The surface covered by this binder is a patch of short helices and loops on a fungal lipase-type domain-containing protein, where aromatic and aliphatic side chains lie among prolines and a few charged groups.

The target's sequence was: MSPLDYAKLAQEAYTAKPDIGDPDSASRAIVRQTSAGLCVAFPGTDNADCWGADFDVLPVAVPGAGEVHRGFLDAWRAISVSVLAAVAGRPVTLVGHSLGAAIALMAAMDMTVSGNPPAAVFGFEPPRVSPDLTIRTLLAKVPVHLYKNGLDLVPDVPPGWHHAGLLTHIGKPVLPFPNVRDHSIARVIAALA

We began with this 63-residue minibinder, built of three helices: MDYETLKAAVLRMLARGEDPDEILAQLSAIFPRRARGGNPDSARESYMVLGAFMVVLEAFERQ

Predicted complex (target, then binder):
């Protein structure tokens, strides 16, 4: 399984009938068997108002993981019981784009705190998930692969917050300034091809 | 400023036929770049501007 293969699963999560959660919910997932084992993929959001008005960016403390984005944690917790039941303690790769990458990182945090870390995380255009570095330290032994395409703004928010792993920069920007056109999962796939 | 005010401004620019790339450039100029970690006002502002960027992207999907 290449990063390109995982990006295609992140794309599939947007349009496929979810195995977990409501098709109309931001909190949904698909479950796939792959050549590298079990994969759970989370889609992002298609809605400007989710970013502009609805997400609760206020940090919340999680024992063992420091402070994290409350909105992303809540999105994970809405489906966490169903996801953990579907995984059933097996090795799993967690995959997501945009909000889905944030949910995958919250899942990785939760599994790692519980003593059953995921096999890997692939996050495409992830937002920053914490105002501190504790989650990055918690996940230090988990293979966390994060990608930022061009000048996508999503990996830059909130300013002064931190990612849960190191970013790999890919692609070329569509515009000479920070924007959201580089956020597209289709452009991420093109940059990885 | 709040998200609804910024969204309404972006929608007026689109309705006037302003170039979407110029709208994105204007939003980039107001994007909060000097935020400190743990400051919820700066975090919320970055999300409001990001939402406005997404309004422009949604308008492109209709074309």
């Amino acid at each position: 399984m290449s990063p390109l293969d995982y990006a295609k699963l992140a794309q599939e999560a947007y349009t496929a009938k979810p195995d977990i959660g409501d098709p109309d919910s931001a909190s949904r997932a698909i479950v796939r068997q792959t050549s590298a084992g079990l994969c759970v993929a989370f889609p992002g959001t298609d809605n400007a108002d989710c970013w502009g008005a609805d997400f609760d960016v206020l940090p919340v403390a999680v024992p063992g993981a420091g402070e994290v984005h409350r909105g992303f944690l809540d999105a994970w917790r809405a489906i966490s019981v169903s996801v953990l039941a579907a995984v059933a303690g097996r090795p799993v790769t967690l995959v997501g784009h945009s909000l889905g990458a944030a949910i995958a990182l919250m899942a990785a945090m939760d599994m790692t705190v519980s003593g059953n870390p995921p096999a890997a995380v692939f996050g495409f255009e992830p937002p920053r998930v914490s105002p501190d570095l504790t989650i990055r330290t918690l996940l230090a032994k988990v293979p966390v692969h994060l990608y930022k395409n061009g000048l996508d703004l999503v990996p830059d928010v909130p300013p002064g917050w931190h990612h849960a792993g190191l970013l790999t920069h890919i692609g070329k920007p569509v515009l000479p300034f920070p924007n959201v056109r580089d956020h597209s999962i289709a452009r991420v796939i093109a940059a990885l091809a | 400023m709040d998200y609804e005010t910024l969204k309404a401004a972006v929608l007026r620019m689109l309705a006037r036929g302003e170039d979407p790339d110029e709208i994105l450039a204007q939003l980039s100029a107001i994007f909060p770049r000097r935020a400190r970690g743990g400051n919820p006002d700066s975090a919320r502002e970055s999300y409001m501007v990001l939402g406005a960027f997404m309004v422009v992207l949604e308008a492109f999907e209709r074309q």

Every structure and binding outcome here came from computation rather than experiment.

The M54->F variant, altered in binder helix 3, looked like a better binder than the start in our predictions. Methionine had rested against target A48 and W51. Phenylalanine kept both and also reached target D46, V154, V180 and H183, although binder A35 slipped off target P159. The broad ring probably filled this largely nonpolar hollow more completely, and the variant became the current lead.

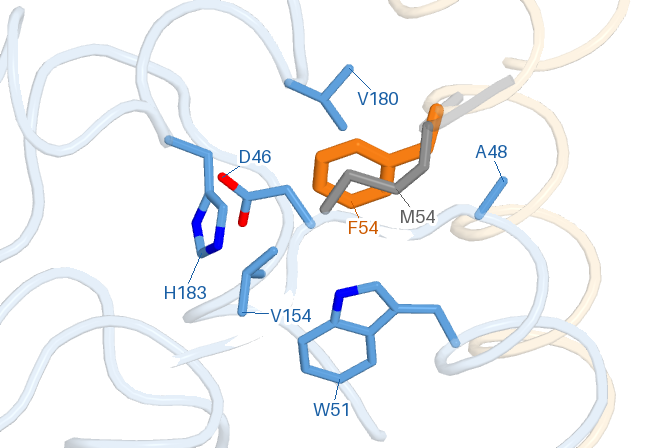
M54->F, with the old side chain in gray, the new one in orange, and target D46, A48, W51, V154, V180 and H183 in blue. Throughout, dashed lines are the polar contacts of just the one model drawn; the text follows the consensus of the predictions, so the two can differ.

In our computational screen, A43->S, L50->E and L57->V together were predicted to weaken binding severely. Along helix 3, A43 had touched target V57 and P158, L50 target W51, V154 and V157, and L57 target V180 and R181. The variant could not be placed reliably on the target. Burying a charge at position 50 was a plausible culprit, but its effect was not isolated.

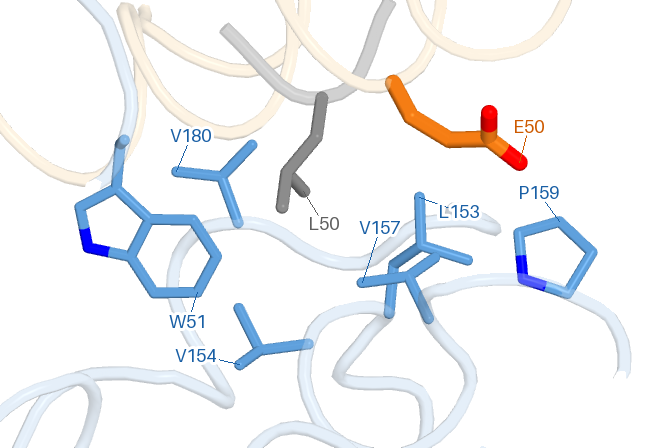
L50->E among target W51, L153, V154 and V157.

There was reason to expect that A25->K, in helix 2, would make binding stronger. Alanine had made no consistent contact, whereas lysine lay against target F177, presumably because its long hydrocarbon stem could reach the ring. We carried it forward.

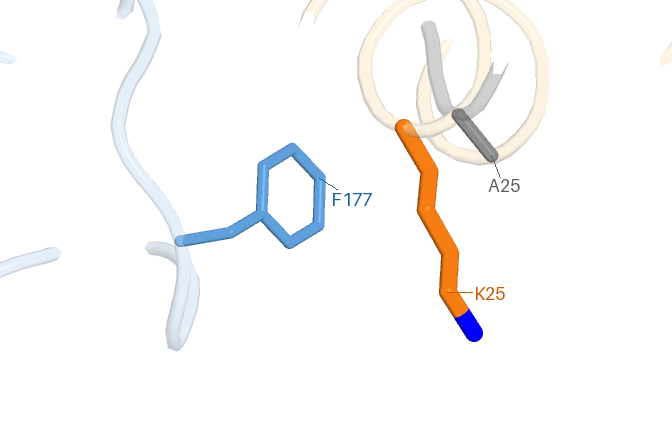
A25->K beside target F177.

If F53->Q were made, binding would probably be about the same as for the current lead. Like phenylalanine, glutamine sat against target L153, N179 and V180, and it added a hydrogen bond to the V180 backbone. Binder F31 also picked up target D156, and binder L50 target L153. These gains may only have offset the loss of aromatic surface, and the current lead stood.

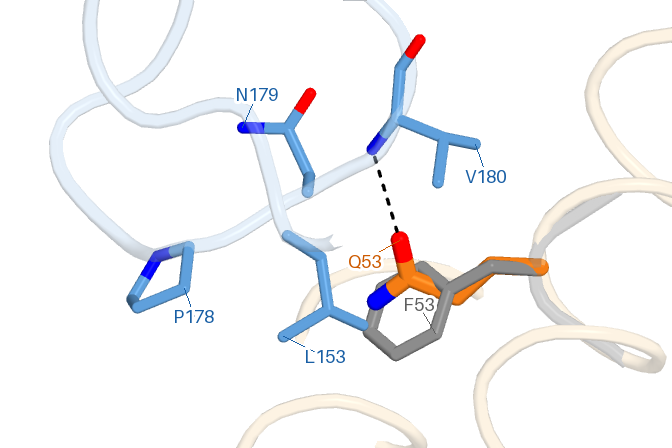
F53->Q near target L153, P178, N179 and V180.

Predicted binding strength for the variant combining L24->Y, Y47->A and E58->F seemed far lower than for the current lead. Binder Y47 had nestled among target W51, F55, V57, H69, V157 and P158, hydrogen bonding to H69. Binder L24 had leaned on target F177 and R181, and binder E58 had hydrogen bonded to the target's A48 backbone. No dependable complex emerged. Removing so embedded a tyrosine looked costly, though either companion mutation could have contributed.

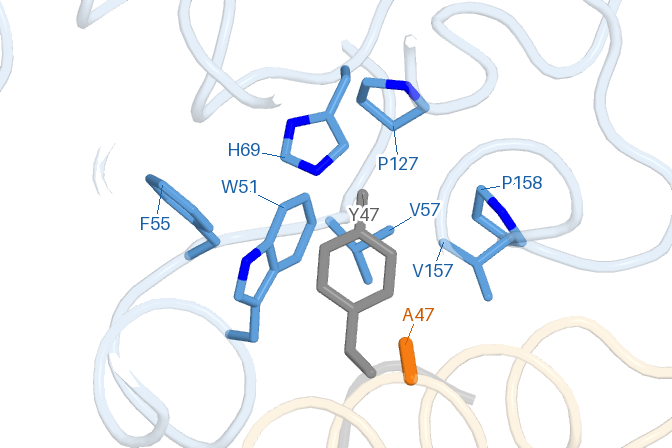
Y47->A, overlaid on the earlier pose, with target W51, F55, V57, H69, V157 and P158.

The K25->R and D41->L variant looked, by computation, like a much worse binder than the current lead. Arginine lost the hold that lysine had on target F177, and leucine, replacing an aspartate with no steady partner, only grazed target P159. Binder D21 lost target L175 and its salt bridge to target R181, which binder L24 also left. New contacts, from binder P20 and F60 to target F177 and from binder R44 to the target's G52 backbone, apparently did not compensate. Neither mutation could be blamed alone.

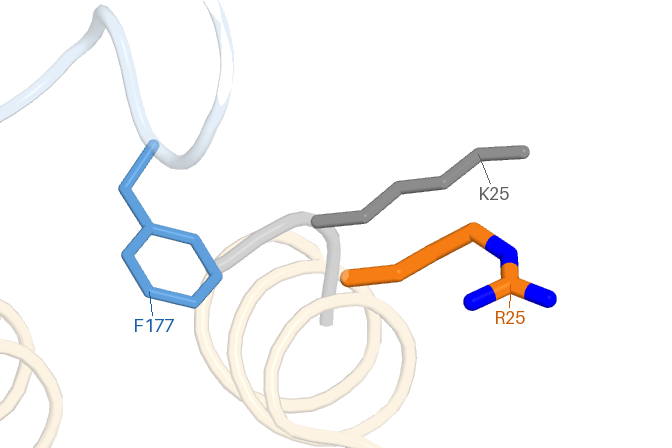
K25->R beside target F177.

Our screen predicted that Y3->V, in helix 1, would sharply weaken binding. Tyrosine had lain across target D49, G52 and A53, hydrogen bonding to the D49 side chain and to the backbone of A48 and D49. With valine, the binder's placement became uncertain. A short, branched side chain without a hydroxyl probably could not anchor this helix.

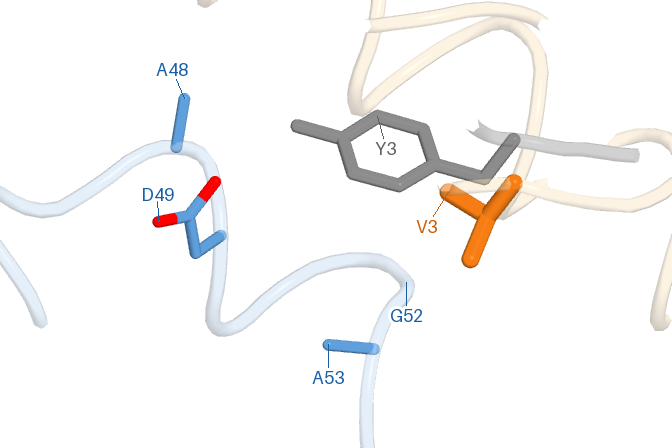
Y3->V with target A48, D49, G52 and A53.

We had reason to expect that K7->V with R34->M would make binding much weaker. Valine gave up the salt bridge from binder K7 to target D49, and in the binder's loop, methionine lost arginine's glancing touch on target P159. Binder Y3 also lost its bond to the D49 backbone and binder L50 left target V157, while binder F31 gained P159. The missing charge pair offered the simplest explanation, although K7->V was not tested alone.

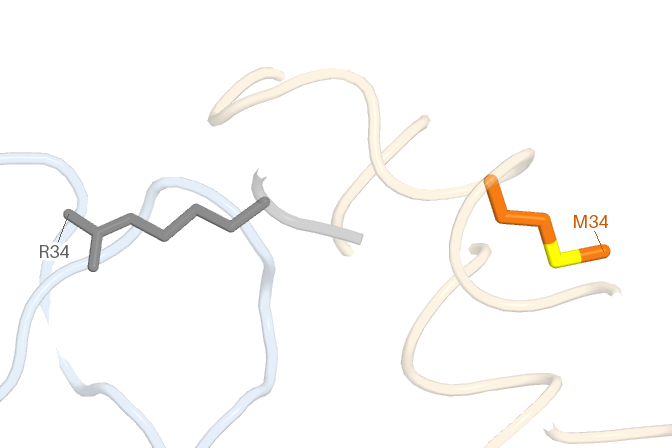
R34->M, with the old binder laid onto the new pose and no target residue close enough to draw.

If F53->L and F54->Y were made, binding would probably be badly compromised. Leucine kept target V180 but let go of L153 and N179. Tyrosine retained target A48, W51 and H183 and hydrogen bonded to the histidine, yet lost V154 and V180. Both positions thus surrendered packing, which the new bond seemingly could not repay.

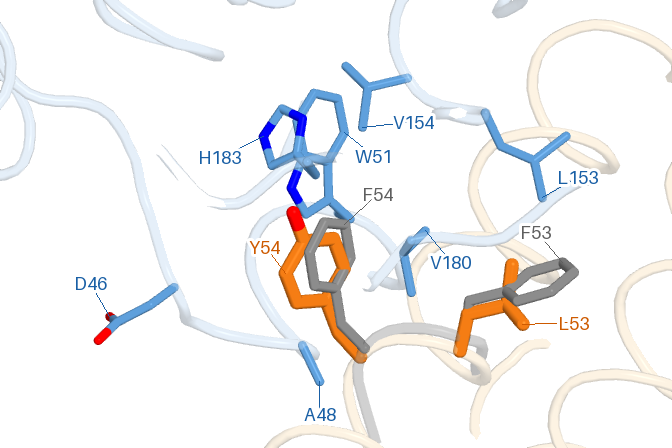
F53->L and F54->Y among target A48, W51, L153, V154, V180 and H183.

For the variant with K25->R, F53->Q and F60->E, computed binding strength seemed higher than for the current lead. Arginine stayed on target F177 this time, and glutamine left target L153 but again bonded to the V180 backbone. Near the end of helix 3, F60 had simply rested on target R181, whereas glutamate formed a salt bridge with it. Binder F31 gained target D156 and P159, and binder P40 gained target L58. Since F53->Q alone had been neutral, the charge pair was an appealing explanation, though an unproven one. All three mutations entered the current lead.

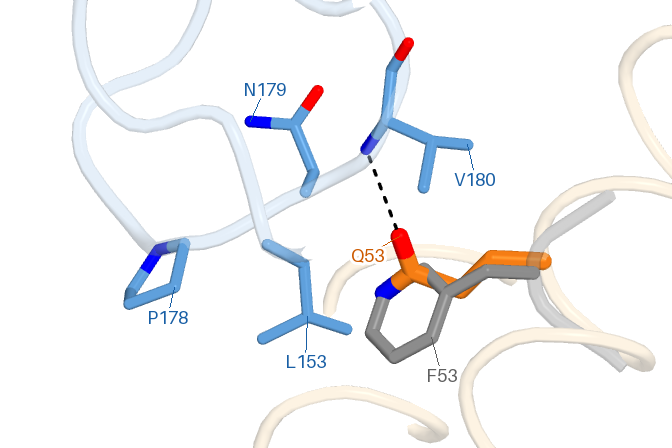
F53->Q alongside target L153, P178, N179 and V180.

The E60->D variant looked like neither a better nor a worse binder in the model. The shorter acid still paired with target R181, while binder P40 lost target L58. Charge appeared to matter more than length here, and we kept glutamate.

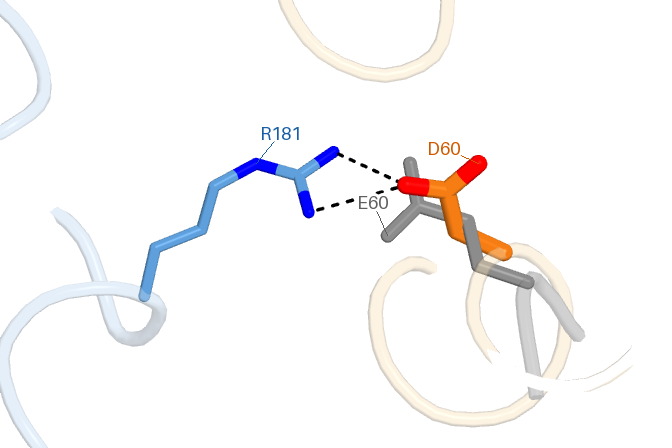
E60->D beside target R181.

In the screen, G37->A was predicted to leave binding essentially unchanged. This loop glycine had only brushed target G160, and alanine found no lasting partner, so there was probably little to lose. Glycine stayed.

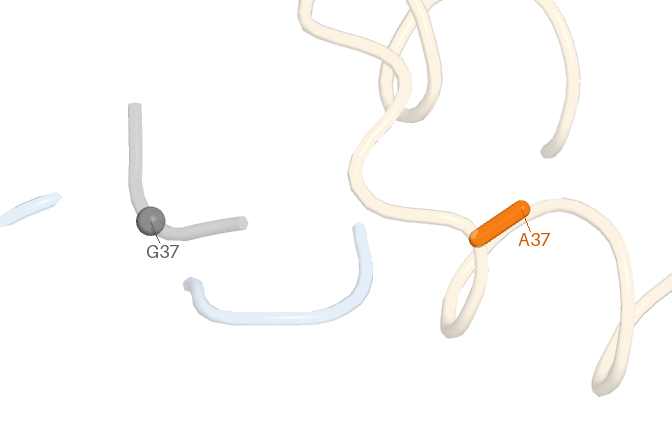
G37->A, with the old binder laid onto the new pose and no target residue within drawing range.

There were grounds to expect that Q53->R would make binding far weaker. Glutamine had fitted against target N179 and V180 and bonded to the latter's backbone, but arginine yielded no trustworthy arrangement. Phenylalanine had been acceptable here, so the trouble may have been arginine's reach, or its positive charge near target R181.

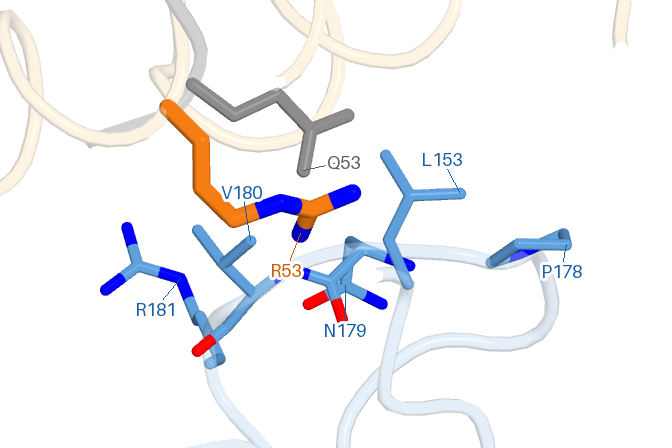
Q53->R, overlaid on the earlier pose, with target L153, N179, V180 and R181.

If A35->F were made in the binder's loop, binding would probably be more or less untouched. Alanine had skimmed target P159 and G160, and phenylalanine settled more fully onto P159. That closer contact did not explain the flat result, and the current lead kept alanine.

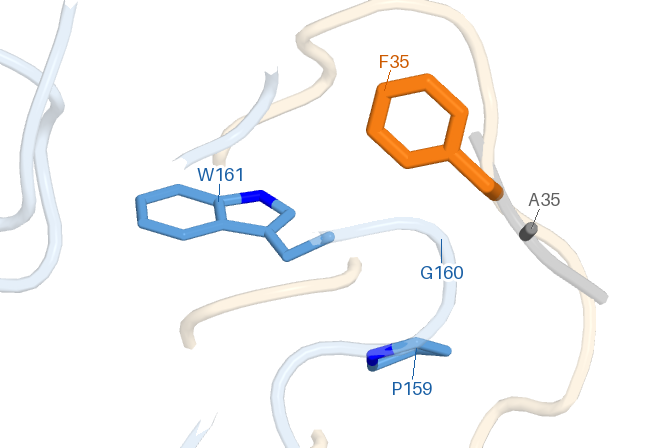
A35->F near target P159, G160 and W161.

Modelled binding strength for the V49->D variant seemed far below that of the current lead. This helix 3 valine had made only marginal contact with target L153, yet aspartate left no convincing complex. So small a contact could not account for that. Perhaps the charge disturbed the binder's own packing.

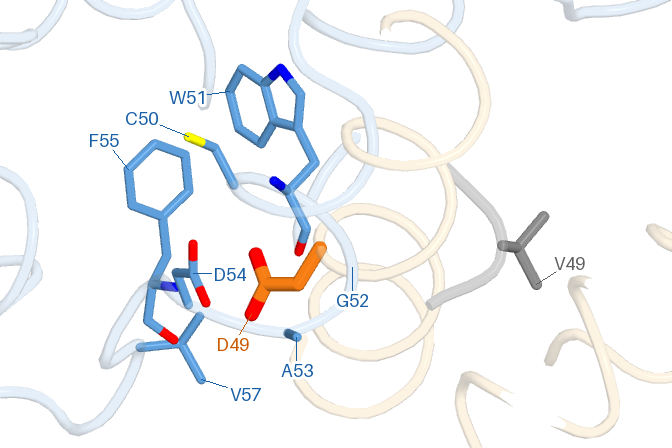
V49->D, overlaid on the earlier pose, with target C50, W51, G52, A53, D54, F55 and V57.

The L57->E variant looked like a far worse binder than the current lead in the predictions. Leucine had lain against target V180 and R181, and with glutamate the binder had no well-defined position. An acid might seem a natural partner for that arginine, but this site probably needed hydrocarbon against the valine and the arginine's stem.

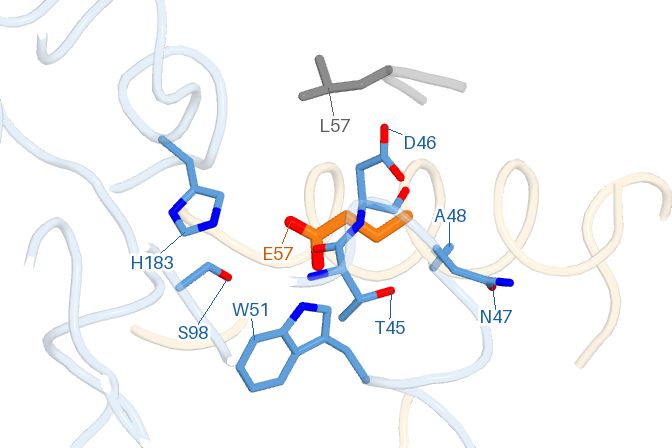
L57->E, overlaid on the earlier pose, with target D46, N47, A48, W51 and H183.

In our computational screen, S28->Y with A43->L was predicted to strengthen binding. In helix 2, serine's hydrogen bond to the target's P178 backbone gave way to a tyrosine spread over target L153, F177 and P178. In helix 3, leucine kept alanine's contact with target P158 and exchanged V57 for W161. Binder L24 gained target N179, while binder F31 lost target D156 and binder S46 lost target V157. Both larger side chains plausibly covered more nonpolar surface, though their contributions could not be separated. We kept both.

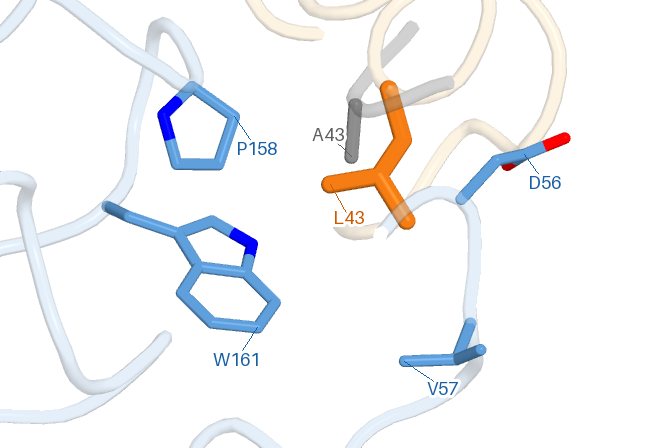
A43->L among target D56, V57, P158 and W161.

That variant was the best overall, with predicted binding far better than the start and a confidently modelled interface. It carried A25->R, S28->Y, A43->L, F53->Q, M54->F and F60->E.

Its sequence was: MDYETLKAAVLRMLARGEDPDEILRQLYAIFPRRARGGNPDSLRESYMVLGAQFVVLEAEERQ

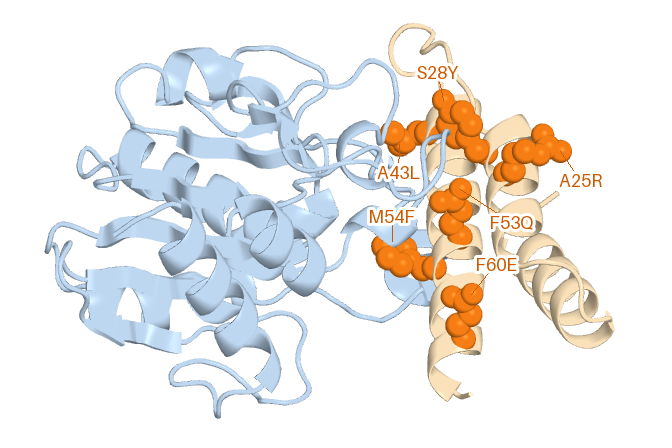
The final complex, with the target in pale blue, the binder in pale orange, and side chains that differ from the start as orange spheres.

So what did this target want? The predictions favored a largely nonpolar face on binder helix 3, with Y47, L50 and F54 around target W51, and L57 against target V180. In helix 1 they favored the hydrogen-bonding ring of Y3 and a positive K7 opposite target D49. Around target F177 they preferred a long side chain at binder position 25 and an aromatic one at 28, with leucine at 43 reaching target W161. Binder position 53 accepted phenylalanine or glutamine, and position 60 either acid opposite target R181. The cases for binder K7, Y28, L43, Y47, L50 and an acid at 60 rested on combined mutations, and were correspondingly less certain.

The predictions argued against valine at binder position 3, arginine at 53, aspartate at 49 and glutamate at 57, and, more tentatively, against charge at 50 or giving up packing at 53 and 54. The loop mutations at 35 and 37 made little difference.